# Substitutions in a nanobody against a Microbulbifer thioredoxin-like protein

The target is a thiol-disulfide isomerase or thioredoxin from Microbulbifer, possibly a single domain of it.

Target sequence: MTIIRSVACLWLAAAISACSDGAGELATIDGESIEPSGKVLLVNYWAEWCKPCREEIPELNHLAGGDAGVQVVGVNYDQLPAATIAAQAAKLGIEFPVLAAEPAGRWGQPRPEVLPTTFIIGADGEWRQTLVGPQTEESLRAALKQSRL

Starting nanobody, the first reference, numbered sequentially along the chain: QVQLVESGGGLVQAGDSLRLSCAASGRIFGIETIAWFRQAPGKEREFVAAIDWDDGITYYADSVRGRFTISKDNAKNTVNLRMNSLKSEDTAIYYCAATVPTGITGGRPTGVEIYWGQGTQVTVSS

Predicted structure:
């Protein structure tokens, strides 16, 4: 039956482009992984040499420590080896998990051209908003309230 | 709004030194940081070193720490990268980049845009 073979090709194509790519686990620099589904995800792009990124980190740490419904993850803009990223993160006082690799294209968004940039990803794994420039805990909480829709 | 021109690249032998310069022009008063990046054949562009424009604080990738020195010449609006003890793995196109605040956003802190030069080739033969 040729329909079954055609359906199998459609399922293979659908599986290749399926939601698992947008909802899959995120590997961190410490060898662990983060399951993002069920939580709002903040994806913060940073670099050691980026002054407003460095100044924003305490605001992100405080937010990450205070809300079980929100997961903050960092992405090193320089795409350095995991050990180097870990040393920079420790020096900068980053307290939230940092991804092992840049998740380029994962949420249909281009690589940021302004640093810092924070993506807000809904609990369903869909991009909601891009926050360009450094944020405060207050601006982050306001954006989260708007984006939970 | 900011133009960056790299110079000083070339072919050298392992163990040699080389000095790269990045000349900044245009709206240079907005620059916060000047950085050097490099891209080897078949690899992604990687961070090398940076210097804060106003306070002169420097940052280095671990792979170049102790061998490379970044400095700023205020009189010429240039940033120099002195590269000592060069190795074959330092072979790359070296790019200068500048970060500039994106402007005024209702009194809120702004992020930075990144402006890139065209690059200068450094080749280290063994």
């Amino acid at each position: 039956m040729t329909i079954i073979r055609s359906v199998a090709c459609l399922w293979l194509a659908a599986a290749i482009s399926a939601c698992s790519d947008g909802a899959g686990e995120l590997a961190t620099i410490d060898g662990e992984s983060i399951e993002p589904s069920g939580k709002v995800l903040l994806v913060n792009y940073w670099a050691e040499w980026c002054k407003p990124c460095r100044e924003e980190i305490p605001e992100l740490n405080h937010l990450a420590g205070g809300d079980a419904g929100v997961q903050v993850v960092g992405v090193n803009y320089d795409q350095l080896p995991a050990a180097t990223i870990a040393a920079q993160a420790a020096k900068l006082g980053i307290e939230f998990p940092v991804l092992a690799a840049e998740p380029a294209g994962r949420w249909g968004q281009p690589r940021p051209e302004v640093l810092p940039t924070t993506f807000i990803i809904g609990a369903d794994g869909e991009w909601r908003q891009t926050l360009v420039g450094p944020q405060t805990e207050e601006s982050l909480r306001a954006a989260l309230k708007q984006s939970r829709l | 709004q900011v133009q960056l021109v790299e110079s000083g690249g070339g072919l050298v032998q392992a163990g040699d030194s080389l000095r790269l310069s990045c000349a900044a022009s245009g709206r240079i008063f907005g620059i916060e940081t000047i950085a050097w990046f490099r891209q080897a054949p078949g690899k992604e562009r990687e961070f090398v070193a940076a210097i804060d424009w106003d306070d002169g604080i420097t940052y280095y990738a671990d792979s170049v720490r102790g061998r490379f020195t970044i400095s700023k010449d205020n009189a010429k609006n240039t940033v120099n990268l002195r590269m000592n003890s060069l190795k074959s793995e330092d072979t790359a196109i070296y790019y200068c980049a500048a970060t500039v605040p994106t402007g005024i956003t209702g009194g809120r802190p702004t992020g930075v845009e990144i402006y890139w030069g065209q690059g200068t080739q450094v080749t280290v033969s063994s």

The structures and binding outcomes below are all computed by structure prediction; none has been measured.

## 1. T99->E

T99 lies in CDR3 of the binder, where its small, uncharged side chain rests against target W49. The substitution puts a longer, acidic side chain there. Predicted binding is sharply reduced, and the reference stands. The model does not place E99 with confidence, so no contact can be read from it. A likely reason is that a negative charge gains little from the largely nonpolar ring of W49.

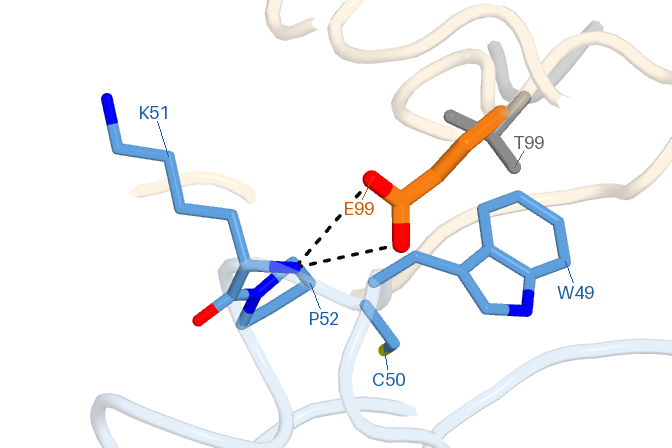
Close-up of T99->E, with the old side chain in gray, the new one in orange and target residues W49, C50, K51 and P52 in blue. The close-ups each come from a single predicted structure, whose polar contacts are dashed; the discussion ignores those that don't recur across predictions.

## 2. E113->R

Binder E113, in CDR3, makes only slight contact with target E113 and V114. The substitution swaps an acid for a base. This mutant outperforms the reference in silico and replaces it. R113 forms a salt bridge with target E113 and lies against target V114, while framework residue F37 also gains contact with target D78. The probable cause is charge: two acids faced each other before, and now opposite charges pair.

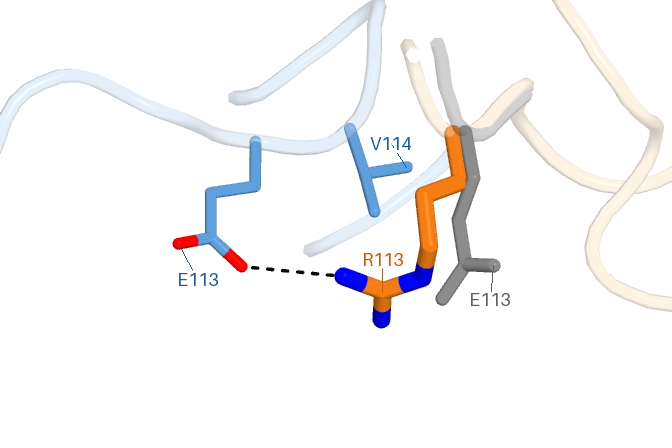
Close-up of E113->R, with target residues E113 and V114.

## 3. G111->L

G111 sits in CDR3 with light contacts to many target residues: P52, V114, L115, P116, G133 and P134. Leucine adds a bulky hydrophobic side chain at this point. The mutant ranks far lower than the reference, which is kept. L111 has no reliable modelled position. With so many target residues close to the glycine, there is probably little room for a side chain.

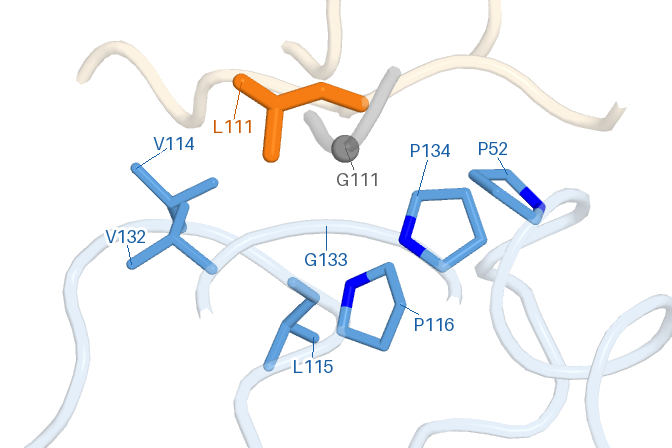
Close-up of G111->L, with target residues P52, V114, L115, P116, V132, G133 and P134.

## 4. T99->D

Position 99 is changed again, this time to the shorter acid. T99 still rests on target W49 in the reference. Predicted binding is reduced, plainly though not drastically, and the substitution is dropped. D99 keeps the contact with W49, so the contact list does not account for the drop. As with glutamate, an acidic charge beside a mostly nonpolar ring may be the problem.

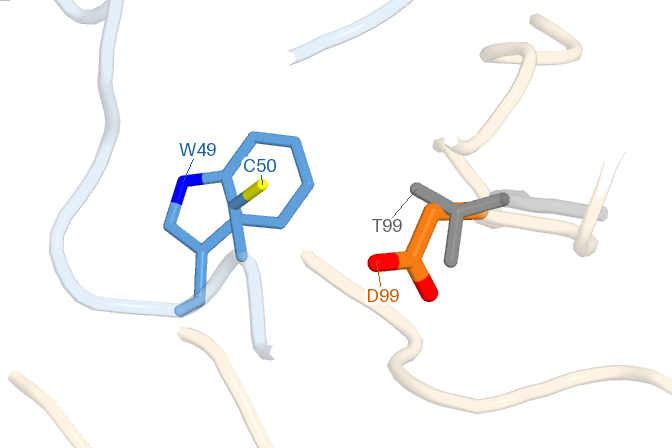
Close-up of T99->D, with target residues W49 and C50.

## 5. P109->I

P109, in CDR3, only grazes target P134. Isoleucine offers a larger, more flexible hydrophobic side chain. The mutant ranks far higher than the reference and takes its place. I109 now lies against target P52. Elsewhere, F37 exchanges W49 for Y77, F47 gains a backbone-to-backbone hydrogen bond with D78, and binder D62 gains a hydrogen bond to T84. Better nonpolar contact at P52 probably contributes, though the model does not show how it relates to the distant changes.

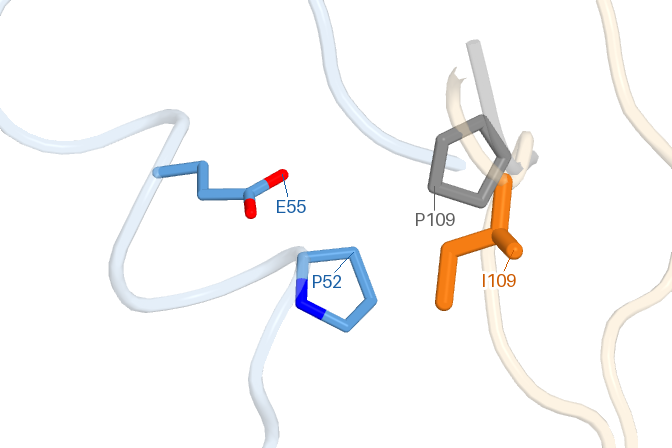
Close-up of P109->I, with target residues P52 and E55.

## 6. T33->S + D52->F + G111->T

This mutant changes all three CDR loops. T33 (CDR1) and D52 (CDR2) each touch target W49 lightly, and G111 (CDR3) skims the surface from P52 to P134. Predicted binding falls steeply, and the reference is unchanged. None of the three new side chains is placed confidently. The threonine at 111 may be crowded as leucine could be, but the combination does not show which substitution is responsible.

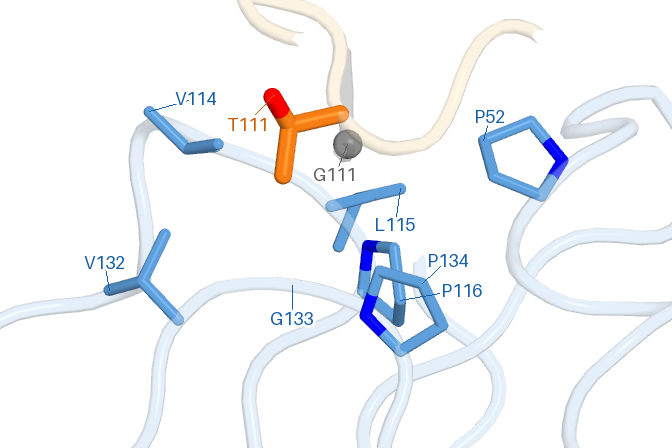
Close-up of G111->T, with target residues P52, V114, L115, P116, V132, G133 and P134.

## 7. D52->F + Y59->F + R113->W

D52 has slight contact with target W49, Y59 (CDR2) lies on target E48 and W49, and R113 holds its salt bridge with target E113. All three become aromatic residues without a charge. In silico, the mutant underperforms the reference by a wide margin and is not carried forward. The model gives no trustworthy placement for any of the three. Losing the charge of R113 is one plausible cost, but the effects cannot be separated.

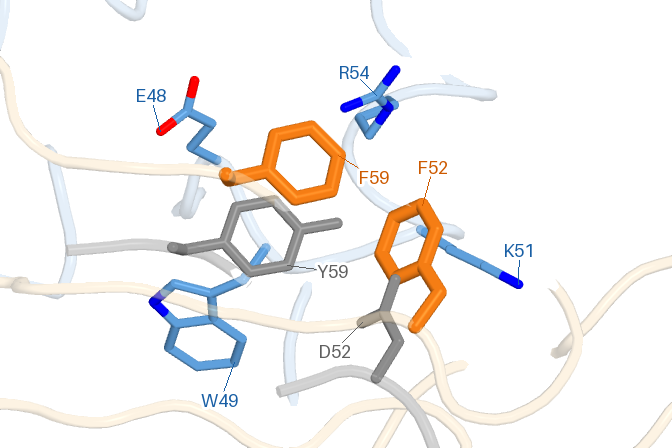
Close-up of Y59->F and D52->F, with target residues E48, W49, K51 and R54.

## 8. G111->V + I114->M

G111 again makes its light, widespread contacts. I114, also in CDR3, lies on target Y77 and L115, and its backbone hydrogen-bonds with the backbone of target E113. Valine adds bulk at 111, and methionine gives 114 a more flexible side chain. The mutant ranks far below the reference, which remains. Neither new residue is confidently positioned. Crowding at 111 is a reasonable suspicion, with the share due to 114 unknown.

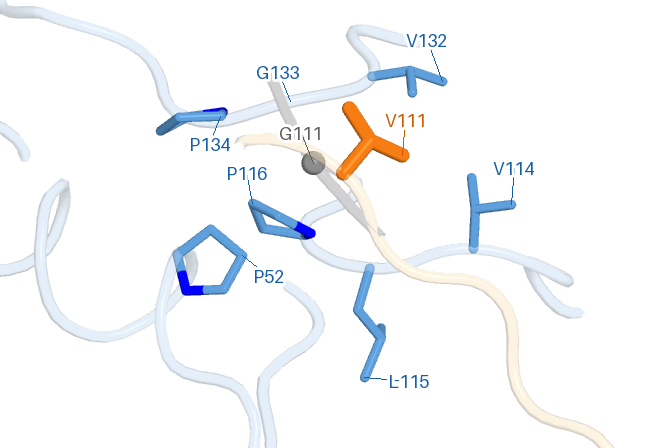
Close-up of G111->V, with target residues P52, V114, L115, P116, V132, G133 and P134.

## 9. T102->I + G111->A + R113->P

Three CDR3 residues change. T102 lies on target V114, G111 brushes its many neighbors, and R113 pairs with target E113. Predicted binding is again greatly reduced, and the reference holds. No new side chain has a dependable modelled position. Proline cannot supply the positive charge of R113, which may explain part of the loss; the mutant does not test alanine at 111 or isoleucine at 102 separately.

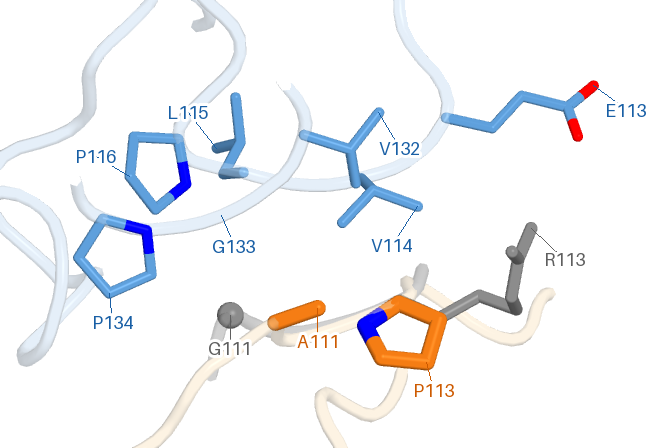
Close-up of G111->A and R113->P, with target residues E113, V114, L115, P116, V132, G133 and P134.

## 10. T33->V + T105->V

T33 in CDR1 only just reaches target W49, and T105 in CDR3 has no steady target contact. Both become valine. Predicted binding is improved, and this mutant becomes the reference. V33 now rests against W49, whereas V105 still has no steady contact. Binder D52 and D55 each gain a salt bridge with target K51. A more nonpolar residue suits the tryptophan, which is a likely reason, though the two substitutions were made together.

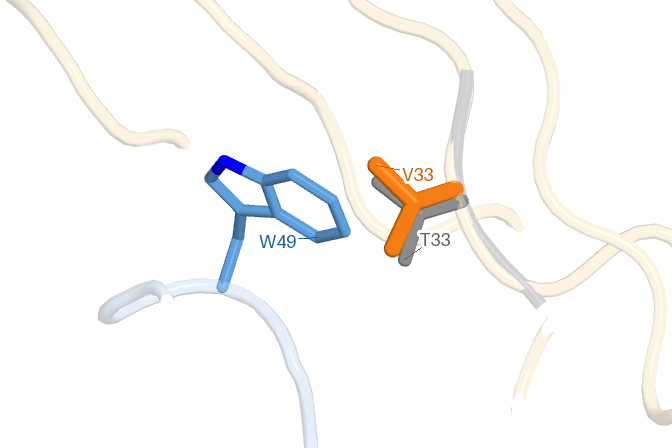
Close-up of T33->V, with target residue W49.

## 11. Y59->R + V112->N

Y59 lies on target E48 and W49. V112, in CDR3, packs against target P52 and L115 and shares a backbone-to-backbone hydrogen bond with L115. The substitutions bring in a positive charge and a polar amide. The mutant falls far behind the reference in silico and is set aside. Neither new residue is modelled with confidence. Asparagine is a poor match for the nonpolar surface at P52 and L115, but arginine at 59 could be equally to blame.

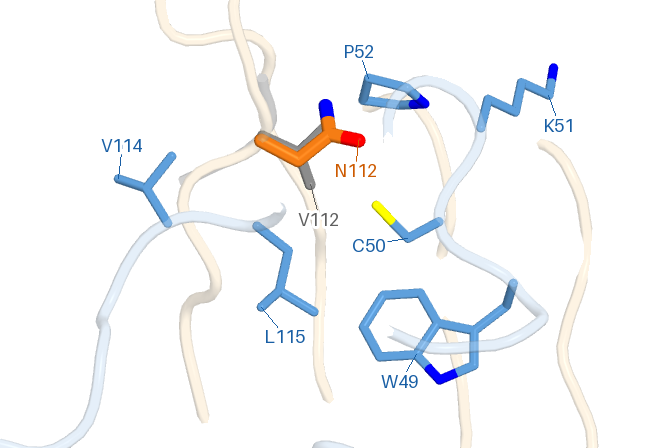
Close-up of V112->N, with target residues W49, C50, K51, P52, V114 and L115.

## 12. F29->S

F29 is in CDR1 and has no steady contact with the target. Serine replaces its large aromatic ring with a small polar group. Predicted binding is essentially unchanged, and the reference is retained. S29 has no steady contact either, which fits a position outside the interface.

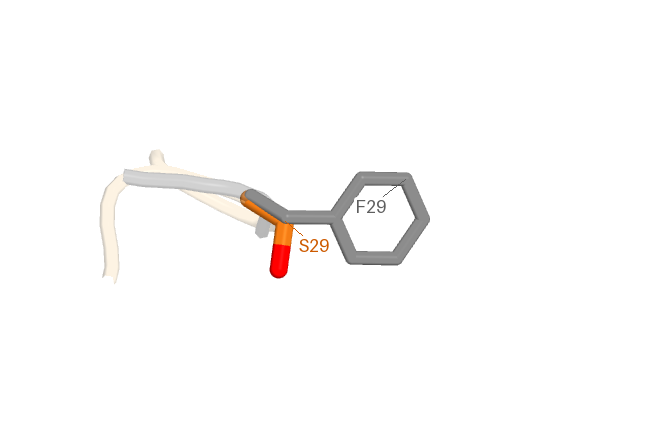
Close-up of F29->S, with no target residue close enough to be drawn.

## 13. R108->Y + V112->I + R113->N

R108 (CDR3) barely meets target E55, V112 covers target P52 and L115, and R113 forms the salt bridge with target E113. This mutant ranks much lower than the reference, which is kept. Y108 gains contact with target E55 and P134, and I112 keeps its neighbors and adds C50. N113, however, has only faint contact with target E113 and V114, and F37 and D62 lose contacts with Y77 and T84. Loss of the charge pair at 113 is a candidate cause, not an isolated one.

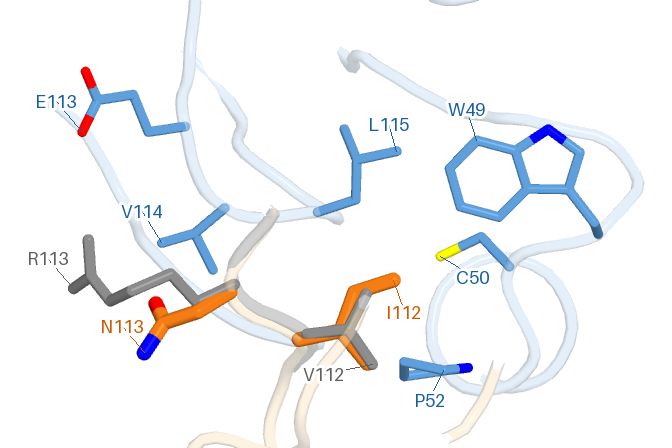
Close-up of V112->I and R113->N, with target residues W49, C50, P52, E113, V114 and L115.

## 14. D52->E + T99->A + T102->L

D52 forms a salt bridge with target K51, T99 lies on target W49, and T102 lies on target V114. The substitutions lengthen an acid and make two CDR3 residues nonpolar. The mutant ranks higher than the reference and replaces it. E52 pairs with target R54 instead of K51, while A99 and L102 keep their predecessors' contacts. Y59 gains a hydrogen bond to R54, and I114 gains contact with W49. Leucine offers V114 more nonpolar surface, a plausible benefit that cannot be separated from the others.

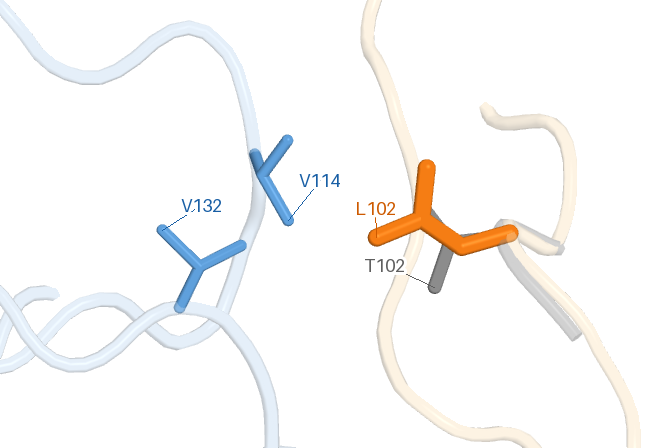
Close-up of T102->L, with target residues V114 and V132.

## 15. R113->G

R113 bridges to target E113 and rests on target V114. Glycine removes the whole side chain. Predicted binding is reduced, and the substitution is rejected. G113 retains only marginal contact with the same two residues. Because nothing else was substituted, the drop supports a useful role for arginine, probably through its charge.

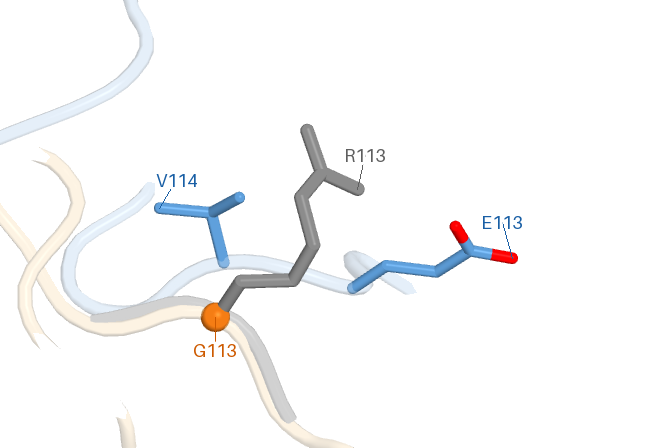
Close-up of R113->G, with target residues E113 and V114.

## 16. Y59->V

Y59 covers target E48 and W49 and hydrogen-bonds to R54. Valine is smaller and has no polar group in its side chain. The mutant ranks far lower, leaving the reference in place. V59 still touches E48, but contact with W49 and the hydrogen bond to R54 are gone, as is F37's contact with Y77. The lost polar and aromatic contacts offer a likely explanation.

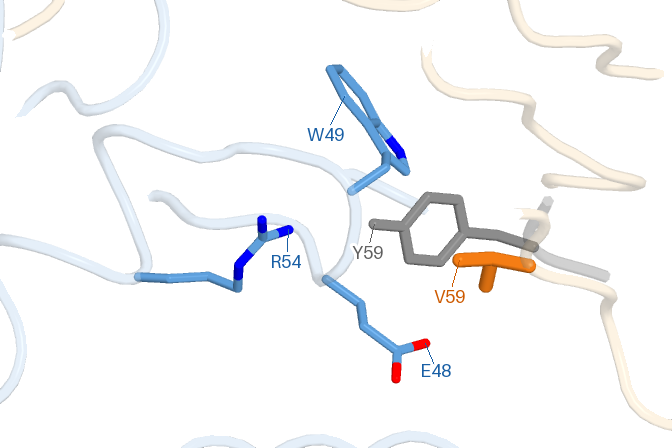
Close-up of Y59->V, with target residues E48, W49 and R54.

## 17. Y59->L

The same tyrosine becomes leucine, which is larger than valine but equally nonpolar. Predicted binding drops severely, and the reference remains. L59 keeps contact with both E48 and W49, yet the hydrogen bond to R54 is absent. F37 also loses Y77, and A50 loses W49. Nonpolar contact alone therefore seems an inadequate substitute for tyrosine here.

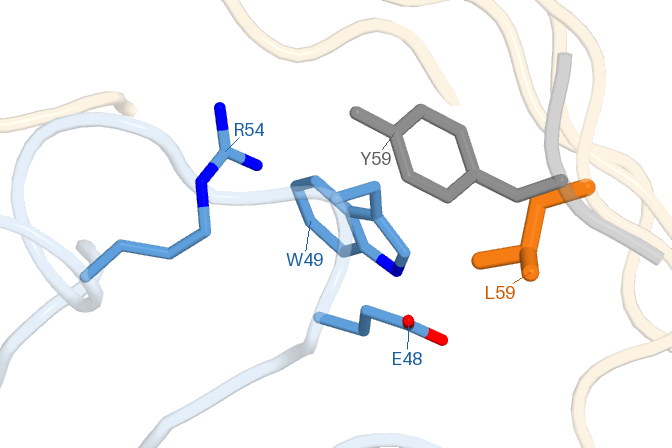
Close-up of Y59->L, with target residues E48, W49 and R54.

## The final design

The best-ranked design is the mutant from section 14. It carries T33->V, D52->E, T99->A, T102->L, T105->V, P109->I and E113->R, and ranks far above the starting nanobody in silico.

Final nanobody: QVQLVESGGGLVQAGDSLRLSCAASGRIFGIEVIAWFRQAPGKEREFVAAIEWDDGITYYADSVRGRFTISKDNAKNTVNLRMNSLKSEDTAIYYCAAAVPLGIVGGRITGVRIYWGQGTQVTVSS

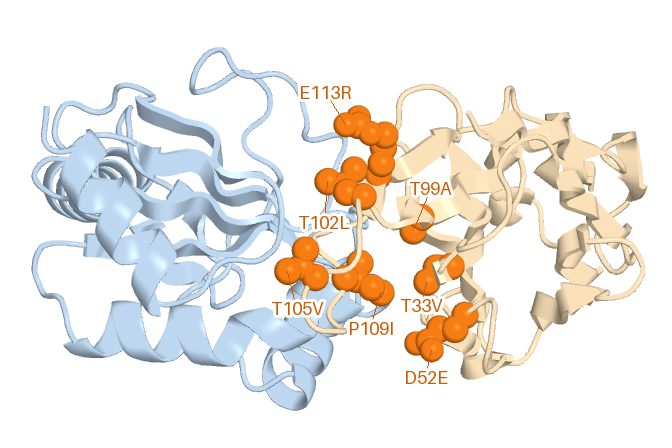
The whole final complex, with the target in pale blue, the binder in pale orange and the side chains that differ from the start as orange spheres.

## What this target wants from a binder

The predictions favor a binder that surrounds W49 with nonpolar and aromatic side chains and matches the charges around it. Y59 is the clearest requirement: valine and leucine each fail alone, so the position appears to need tyrosine's ring together with its polar group. At 113, arginine suits the acidic E113 of the target; both glutamate and glycine do worse in single comparisons.

Isoleucine at 109 is favored over proline, in keeping with its contact with P52. Position 99 should stay small and uncharged, since both acids rank lower; alanine is accepted within a successful group. Valine at 33, glutamate at 52 and leucine at 102 also come from successful groups, so their individual value is unproven.

Glycine at 111 is best left alone. Leucine fails there by itself, and threonine, valine and alanine appear only in failed combinations. V112 and I114 make nonpolar contacts and backbone hydrogen bonds in the final model, but their replacements were never tested singly. Position 29 tolerates serine and offers little leverage.